The target is a DUF2620 domain-containing protein from the Terrabacteria group, possibly a single domain of it: MNETRSIRVVAAGVDAPTMARIAQDAGGGRVEAAALGDMQGARLVKKGQADYYIGTCWSGGGGALAAATAILGAKQVGIVGTPGMVVTEERVRTMVGEGRIAFGFAYEQTTTAIPLIIKEILAHRDAQEGRAGDR

The starting design is a 79-residue minibinder: NEKVDLEEFEPEELARFGKIFAKEYKENGEEGMLDLAKRLFGDDIAERLKENGVEPFEELLKNYKSPEELKKAMIEFFQ

Modelled complex:
């Protein structure tokens, strides 16, 4: 296999170290994840030094992604779940396919949202690598 | 405590922060805006916001003509 660098994920917000661990475990050796501050994480993604951002919030769906929204732009950000909205595979797949790179969810959804996000990110990369031969 | 340098932000980034702050103020008032400023920009900027006043800041966020003017005004506000 040619070297394909790991997908780099930054996790921010409530319990960010646990989020990073879950993301790395879900990646099966294909994801490197780190816990960072909201602004620091968003800036790494803006600079291309990380590929994706995941974030949680105490107070509701939008707050966890304030830094990512401001730094990356609203079109790059997706709320995949809130306390009143369950995370679904289809919603995550759609957002990843649209090119969104920052994802938000309620902290109690950490164990369901993160594996789905990682699964769809990896599937997206695999689909892109299949098309890279055509270019 | 780490000091955030507002000069490092693109004007469009600060304009988007401005909309986020205005929404937070509308929904959660002064306490919400101060908490958000502390989370995003740190204790020094949050304390400066408290000293200069959340209402004057919210008025600044409503009355700028361009992202470039907002950035300049925010830098001056937090000096």
């Amino acid at each position: 296999m040619n070297e394909t660098r790991s997908i780099r994920v930054v996790a921010a917000g409530v319990d960010a170290p646990t989020m990073a661990r879950i993301a790395q475990d879900a990646g099966g050796g294909r994801v490197e994840a780190a816990a960072l501050g909201d602004m620091q994480g968003a800036r790494l993604v803006k600079k291309g030094q990380a590929d994706y951002y995941i974030g949680t919030c105490w107070s509701g769906g939008g707050g966890a992604l304030a830094a990512a929204t401001a730094i990356l732009g609203a079109k790059q950000v997706g709320i995949v779940g809130t306390p009143g909205m369950v995370v679904t595979e289809e919603r995550v797949r759609t957002m990843v396919g649209e090119g969104r790179i920052a994802f938000g969810f309620a902290y109690e959804q950490t164990t369901t949202a993160i594996p789905l996000i990682i699964k769809e990110i990896l599937a997206h990369r695999d689909a892109q690598e299949g098309r890279a031969g055509d270019r | 405590n780490e000091k955030v340098d507002l000069e490092e932000f693109e004007p469009e980034e600060l304009a988007r922060f401005g909309k986020i702050f205005a929404k937070e103020y509308k929904e959660n008032g002064e306490e919400g805006m101060l908490d958000l400023a502390k989370r995003l920009f740190g204790d020094d900027i949050a304390e400066r916001l408290k000293e200069n006043g959340v209402e004057p800041f919210e008025e600044l966020l409503k009355n700028y003509k361009s992202p470039e003017e907002l950035k300049k005004a925010m830098i001056e506000f937090f000096q």

The target's site is mostly helical, with a largely nonpolar patch (M39, A66, A67, T69, A70, I71) beside charged D38, R43 and K46. All structures and binding effects here are computed, and only experiments could confirm them.

Each candidate is made from the best design so far and compared with it; its changes carry forward only if it ranks higher.

## Candidate 1

Changing E to Q at position 8 and L to Y at position 40 ranks far lower. Binder E8 only grazes target R43, whereas L40 rests against target M39, A66 and A67. Tyrosine may crowd that patch, but no reliable complex is predicted.

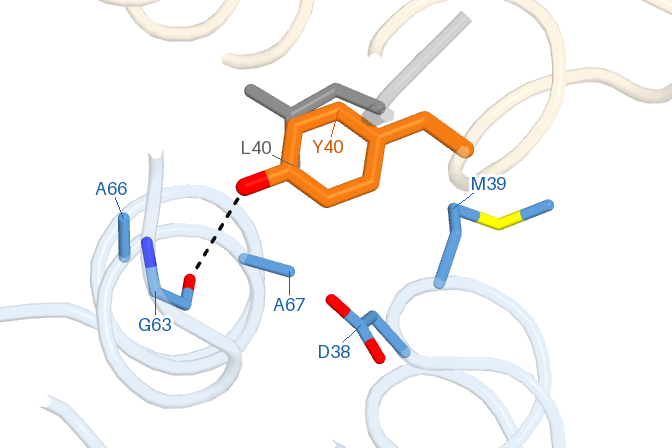
L to Y at position 40 near target M39, A66 and A67, with the old side chain gray, the new orange and target residues blue. Each close-up shows one of several predicted models, with close polar atoms joined by dashes; the description keeps to bonds found in a majority of the models.

## Candidate 2

With N to R at position 28 and L to V at position 61, the design ranks higher, and both changes are kept. Binder N28 has no lasting target contact, while the longer arginine hydrogen-bonds to the backbone of target S59. Binder position 61 stays off the interface, so that bond is a plausible but unproven cause.

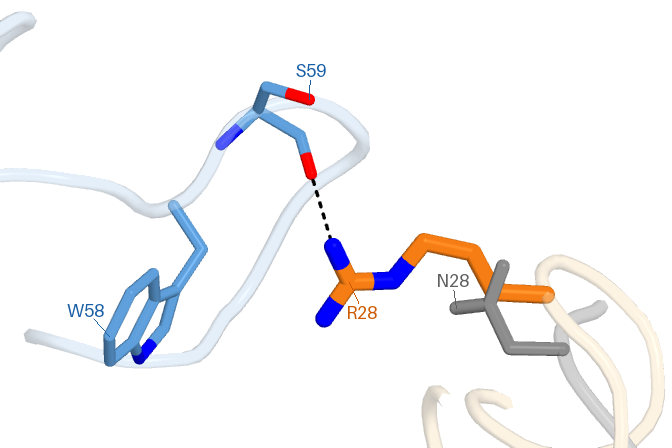
N to R at position 28, with target W58 and S59.

## Candidate 3

Together, E to L at position 8, E to R at position 13 and L to I at position 36 are predicted to be very harmful. No dependable binding mode emerges. Binder E8 and L36 are peripheral, but E13 forms a salt bridge with target K46, which arginine would probably repel.

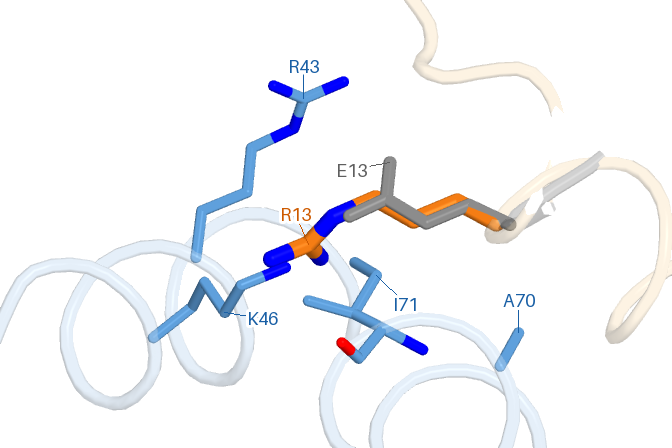
E to R at position 13, overlaid on the earlier pose near target K46 and I71.

## Candidate 4

Changing F to Y at position 9 and E to Y at position 24 ranks worse. Binder Y9 keeps target M39 and I71 but loses R43, while Y24 gains hydrogen bonds to the backbone of target G61 and G62. Losses elsewhere may outweigh these bonds: binder R39 gives up its salt bridge with target D38, and L40 leaves target A66.

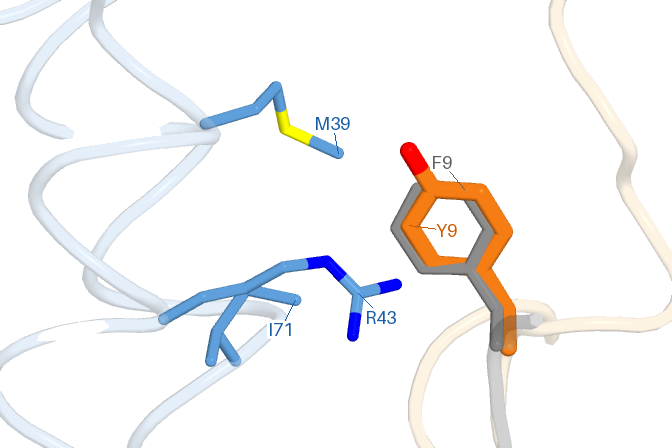
F to Y at position 9, with target M39, R43 and I71.

## Candidate 5

Predicted affinity is far lower with F to R at position 9 and I to K at position 20. Binder F9 covers target M39, R43 and I71, and I20 covers target A66, T69 and A70. Burying charges there is probably costly, though the new complex is too uncertain to interpret.

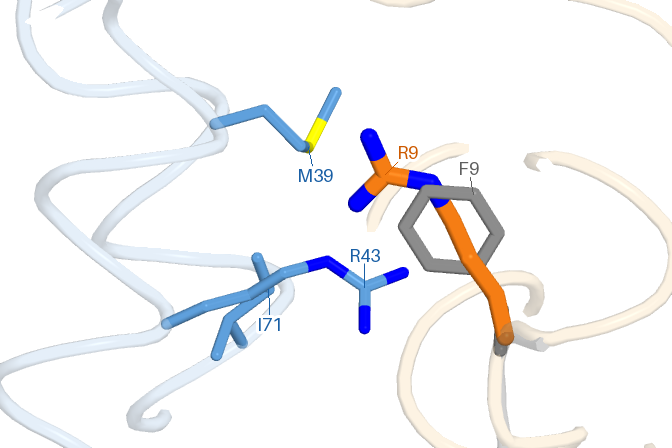
F to R at position 9, overlaid on the earlier pose near target M39, R43 and I71.

## Candidate 6

The pairing of E to K at position 8 and R to K at position 28 ranks lower. The binder cannot be placed reliably. Its K8 might repel target R43, and K28 might miss arginine's bond to target S59.

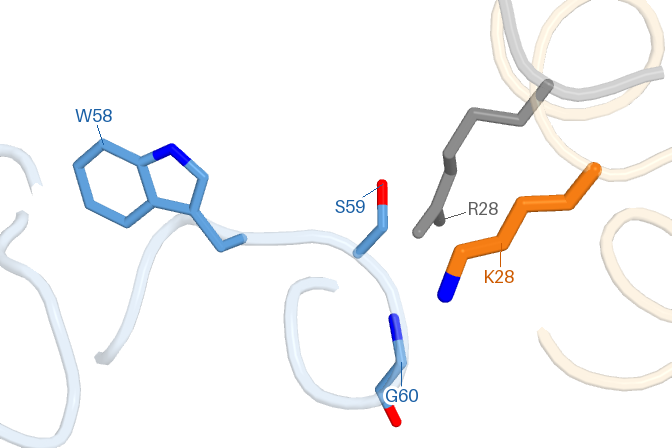
R to K at position 28, with target W58, S59 and G60.

## Candidate 7

This candidate changes F to L at position 9, R to S at position 16 and L to Y at position 40, and ranks worse. Binder Y40 gains hydrogen bonds to target D38 and the G63 backbone. However, binder L9 loses the ring's packing, S16 lacks arginine's bond to the target A70 backbone, and F41 leaves target M39. The new bonds apparently cannot compensate.

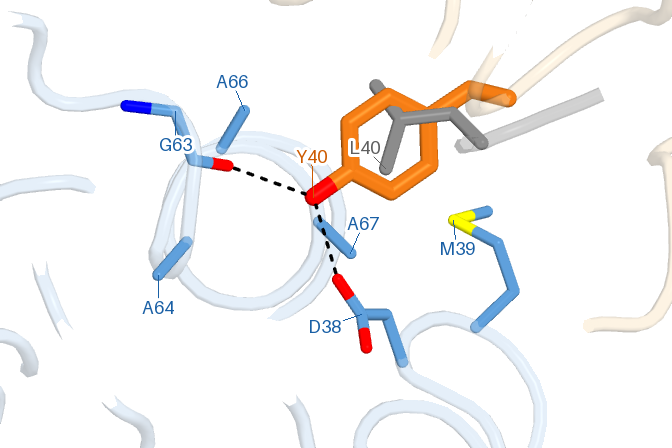
L to Y at position 40, with target D38, M39 and G63.

## Candidate 8

Changing N to S at position 1, F to Y at position 9 and A to V at position 37 ranks far higher, and all three carry forward. Binder Y9 lies against target M39 and R43, losing I71, while L40 shifts from target D38 and A66 to G63. Binder positions 1 and 37 make no stable target contact. Since Y9 also appears in the lower-ranked candidate 4, the accompanying changes seem to matter; the contacts do not explain the gain.

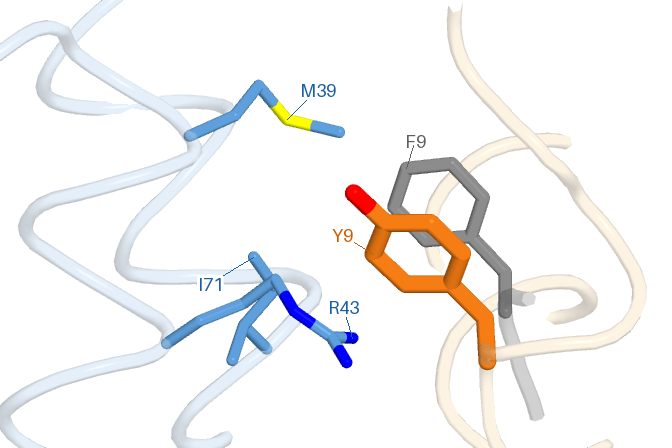
F to Y at position 9, with target M39, R43 and I71.

## Candidate 9

With R to W at position 16 and R to K at position 39, the design ranks far worse. These binder arginines hydrogen-bond to the target backbone at A70 and G60, respectively. Bulky tryptophan may fit poorly, but there is no trustworthy pose to check.

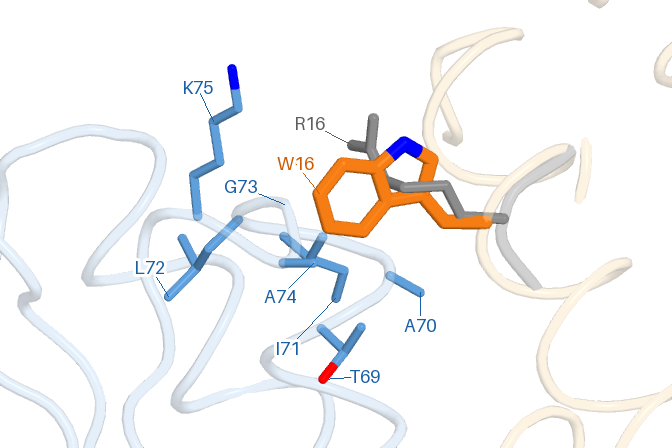
R to W at position 16, overlaid on the earlier pose near target T69, A70 and I71.

## Candidate 10

Changing F to L at position 17 and I to A at position 20 lowers predicted affinity. Binder L17 keeps target M39 and A70 but loses A67 and I71, and A20 merely brushes target A66. The smaller side chains probably leave the nonpolar patch poorly covered.

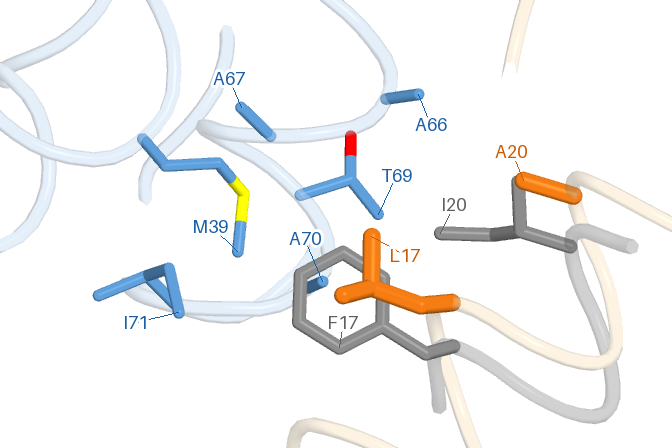
F to L at position 17 and I to A at position 20, with target M39, A66 and A70.

## Candidate 11

The combination of E to D at position 8, K to R at position 26 and R to Q at position 39 ranks lower. Binder position 39 trades a hydrogen bond to the target G60 backbone for one to target D38, while the other two stay peripheral. These contacts offer no clear cause.

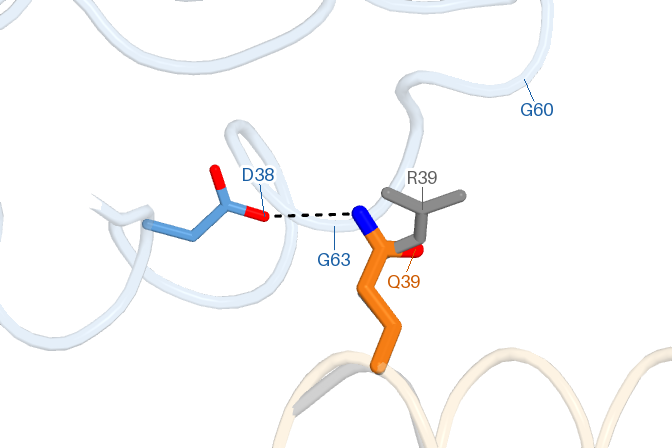
R to Q at position 39, with target D38, G60 and G63.

## Candidate 12

Predicted affinity is much lower with Y to L at position 9 and E to D at position 13. Binder L9 only skims target M39 and R43. The shorter D13 keeps the salt bridge with target K46 but no longer reaches I71, suggesting that charge pairing needs packing alongside it.

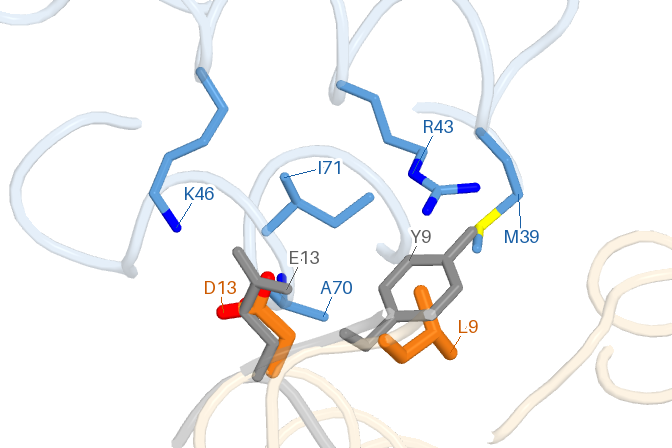
Y to L at position 9 and E to D at position 13, with target M39, R43, K46 and I71.

## Candidate 13

Changing F to Y at position 17 and L to F at position 40 ranks far lower. Binder F17 and L40 both meet target M39, where an added hydroxyl or a larger side chain may not fit. The modelled complex is too uncertain to confirm this.

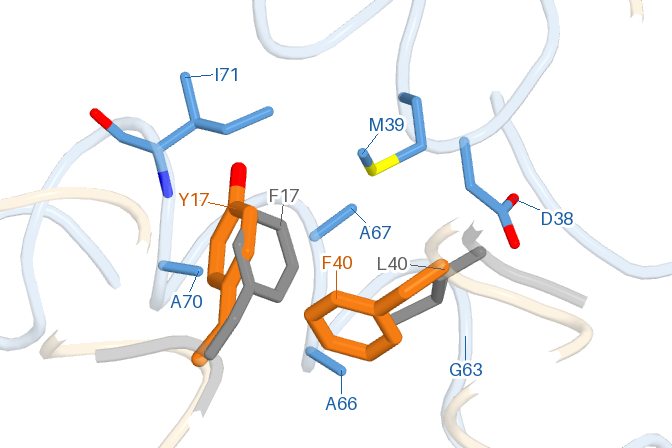
F to Y at position 17 and L to F at position 40, overlaid on the earlier pose near target M39 and A67.

## Candidate 14

Together, K to D at position 3 and K to R at position 50 are predicted to be helpful, and both are kept. Neither binder position steadily contacts the target, before or after, so any benefit is presumably indirect, perhaps through overall charge.

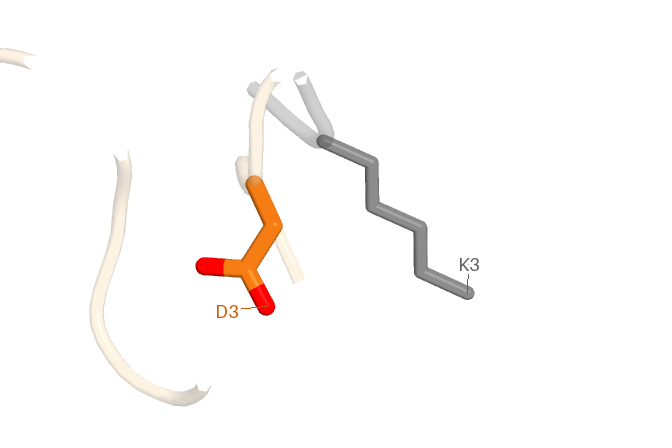
K to D at position 3, with no target residue nearby.

## Candidate 15

With V to P at position 54 and P to A at position 56, the design ranks far worse. Both sit in the binder's fourth helix, off the interface. Proline restricts the backbone, so moving it may disturb the fold.

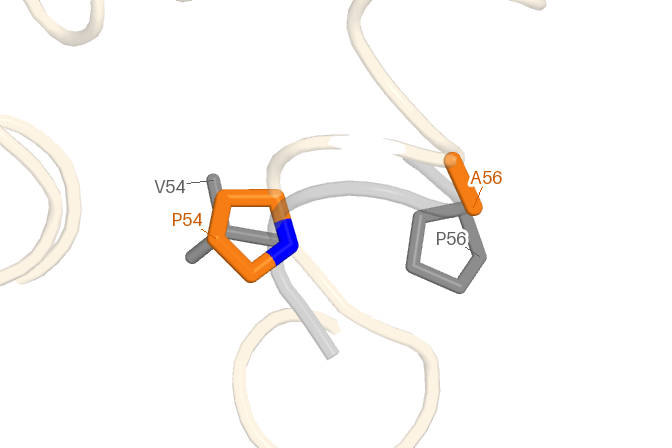
V to P at position 54 and P to A at position 56, with no target residue nearby.

## Candidate 16

Changing E to Q at position 13 and L to Q at position 40 is predicted to be very harmful. No convincing pose results. Binder Q13 lacks the charge to pair with target K46, and Q40 would bring a polar amide against target M39; either could be responsible.

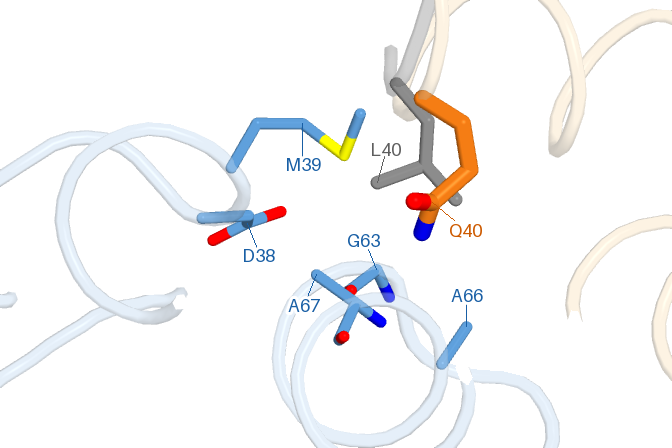
L to Q at position 40, overlaid on the earlier pose near target M39 and G63.

## Candidate 17

With E to Y at position 24 and E to L at position 58, the design ranks about the same, so neither is kept. Binder position 24 goes from brushing target G61 to brushing G62, and binder position 58 stays off the interface.

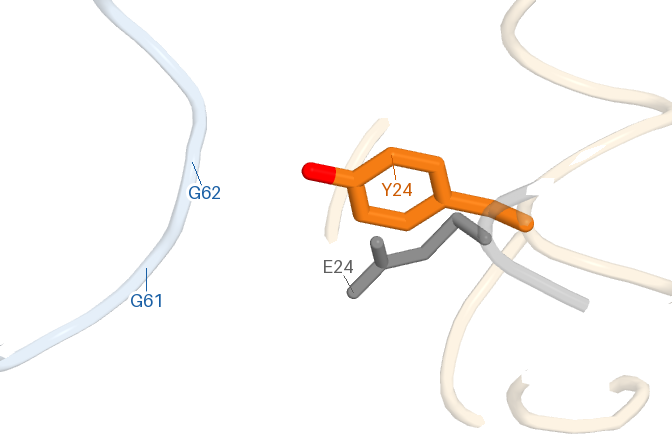
E to Y at position 24, with target G61 and G62.

## Candidate 18

Changing V to F at position 4 and F to M at position 41 ranks far lower. Binder F4 settles against target M39, which valine only grazes, but M41 loses phenylalanine's contact with that residue. A ring in the binder's loop seems a poor substitute for one in its second helix.

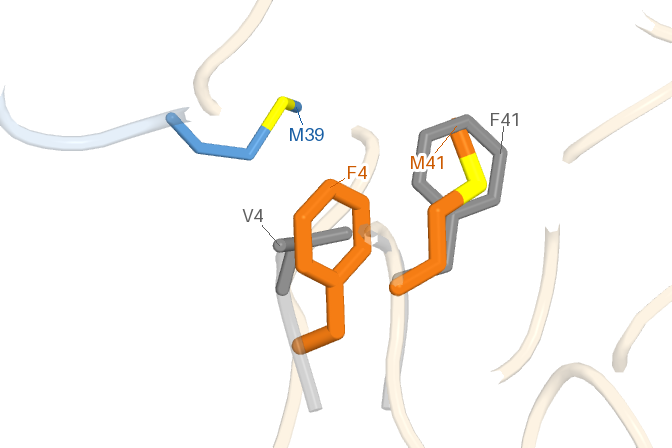
V to F at position 4 and F to M at position 41, with target M39.

## The design and its interface

The best design overall is candidate 14, which ranks far above the start and has a confidently predicted interface: SEDVDLEEYEPEELARFGKIFAKEYKERGEEGMLDLVKRLFGDDIAERLRENGVEPFEELVKNYKSPEELKKAMIEFFQ

It combines the changes from candidates 2, 8 and 14.

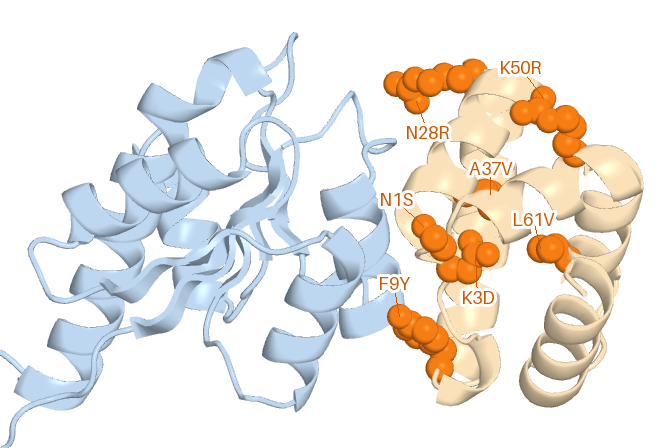
The whole final complex, with the target pale blue, the binder pale orange and side chains that differ from the start as orange spheres.

Because changes come in groups, individual preferences are inferences. The predictions favor surrounding target M39 with aromatic rings at binder positions 9, 17 and 41 and leucine at 40, while binder I20 covers target A66, T69 and A70. They also favor binder E10 and E13 pairing with target K46, and binder R16 bonding to the target A70 backbone.

They disfavor shrinking or charging the nonpolar side chains, enlarging binder L40 or making it polar, shortening E13 or removing its negative charge, and moving the proline in the binder's fourth helix. Extra hydrogen bonds do not appear to repay lost packing.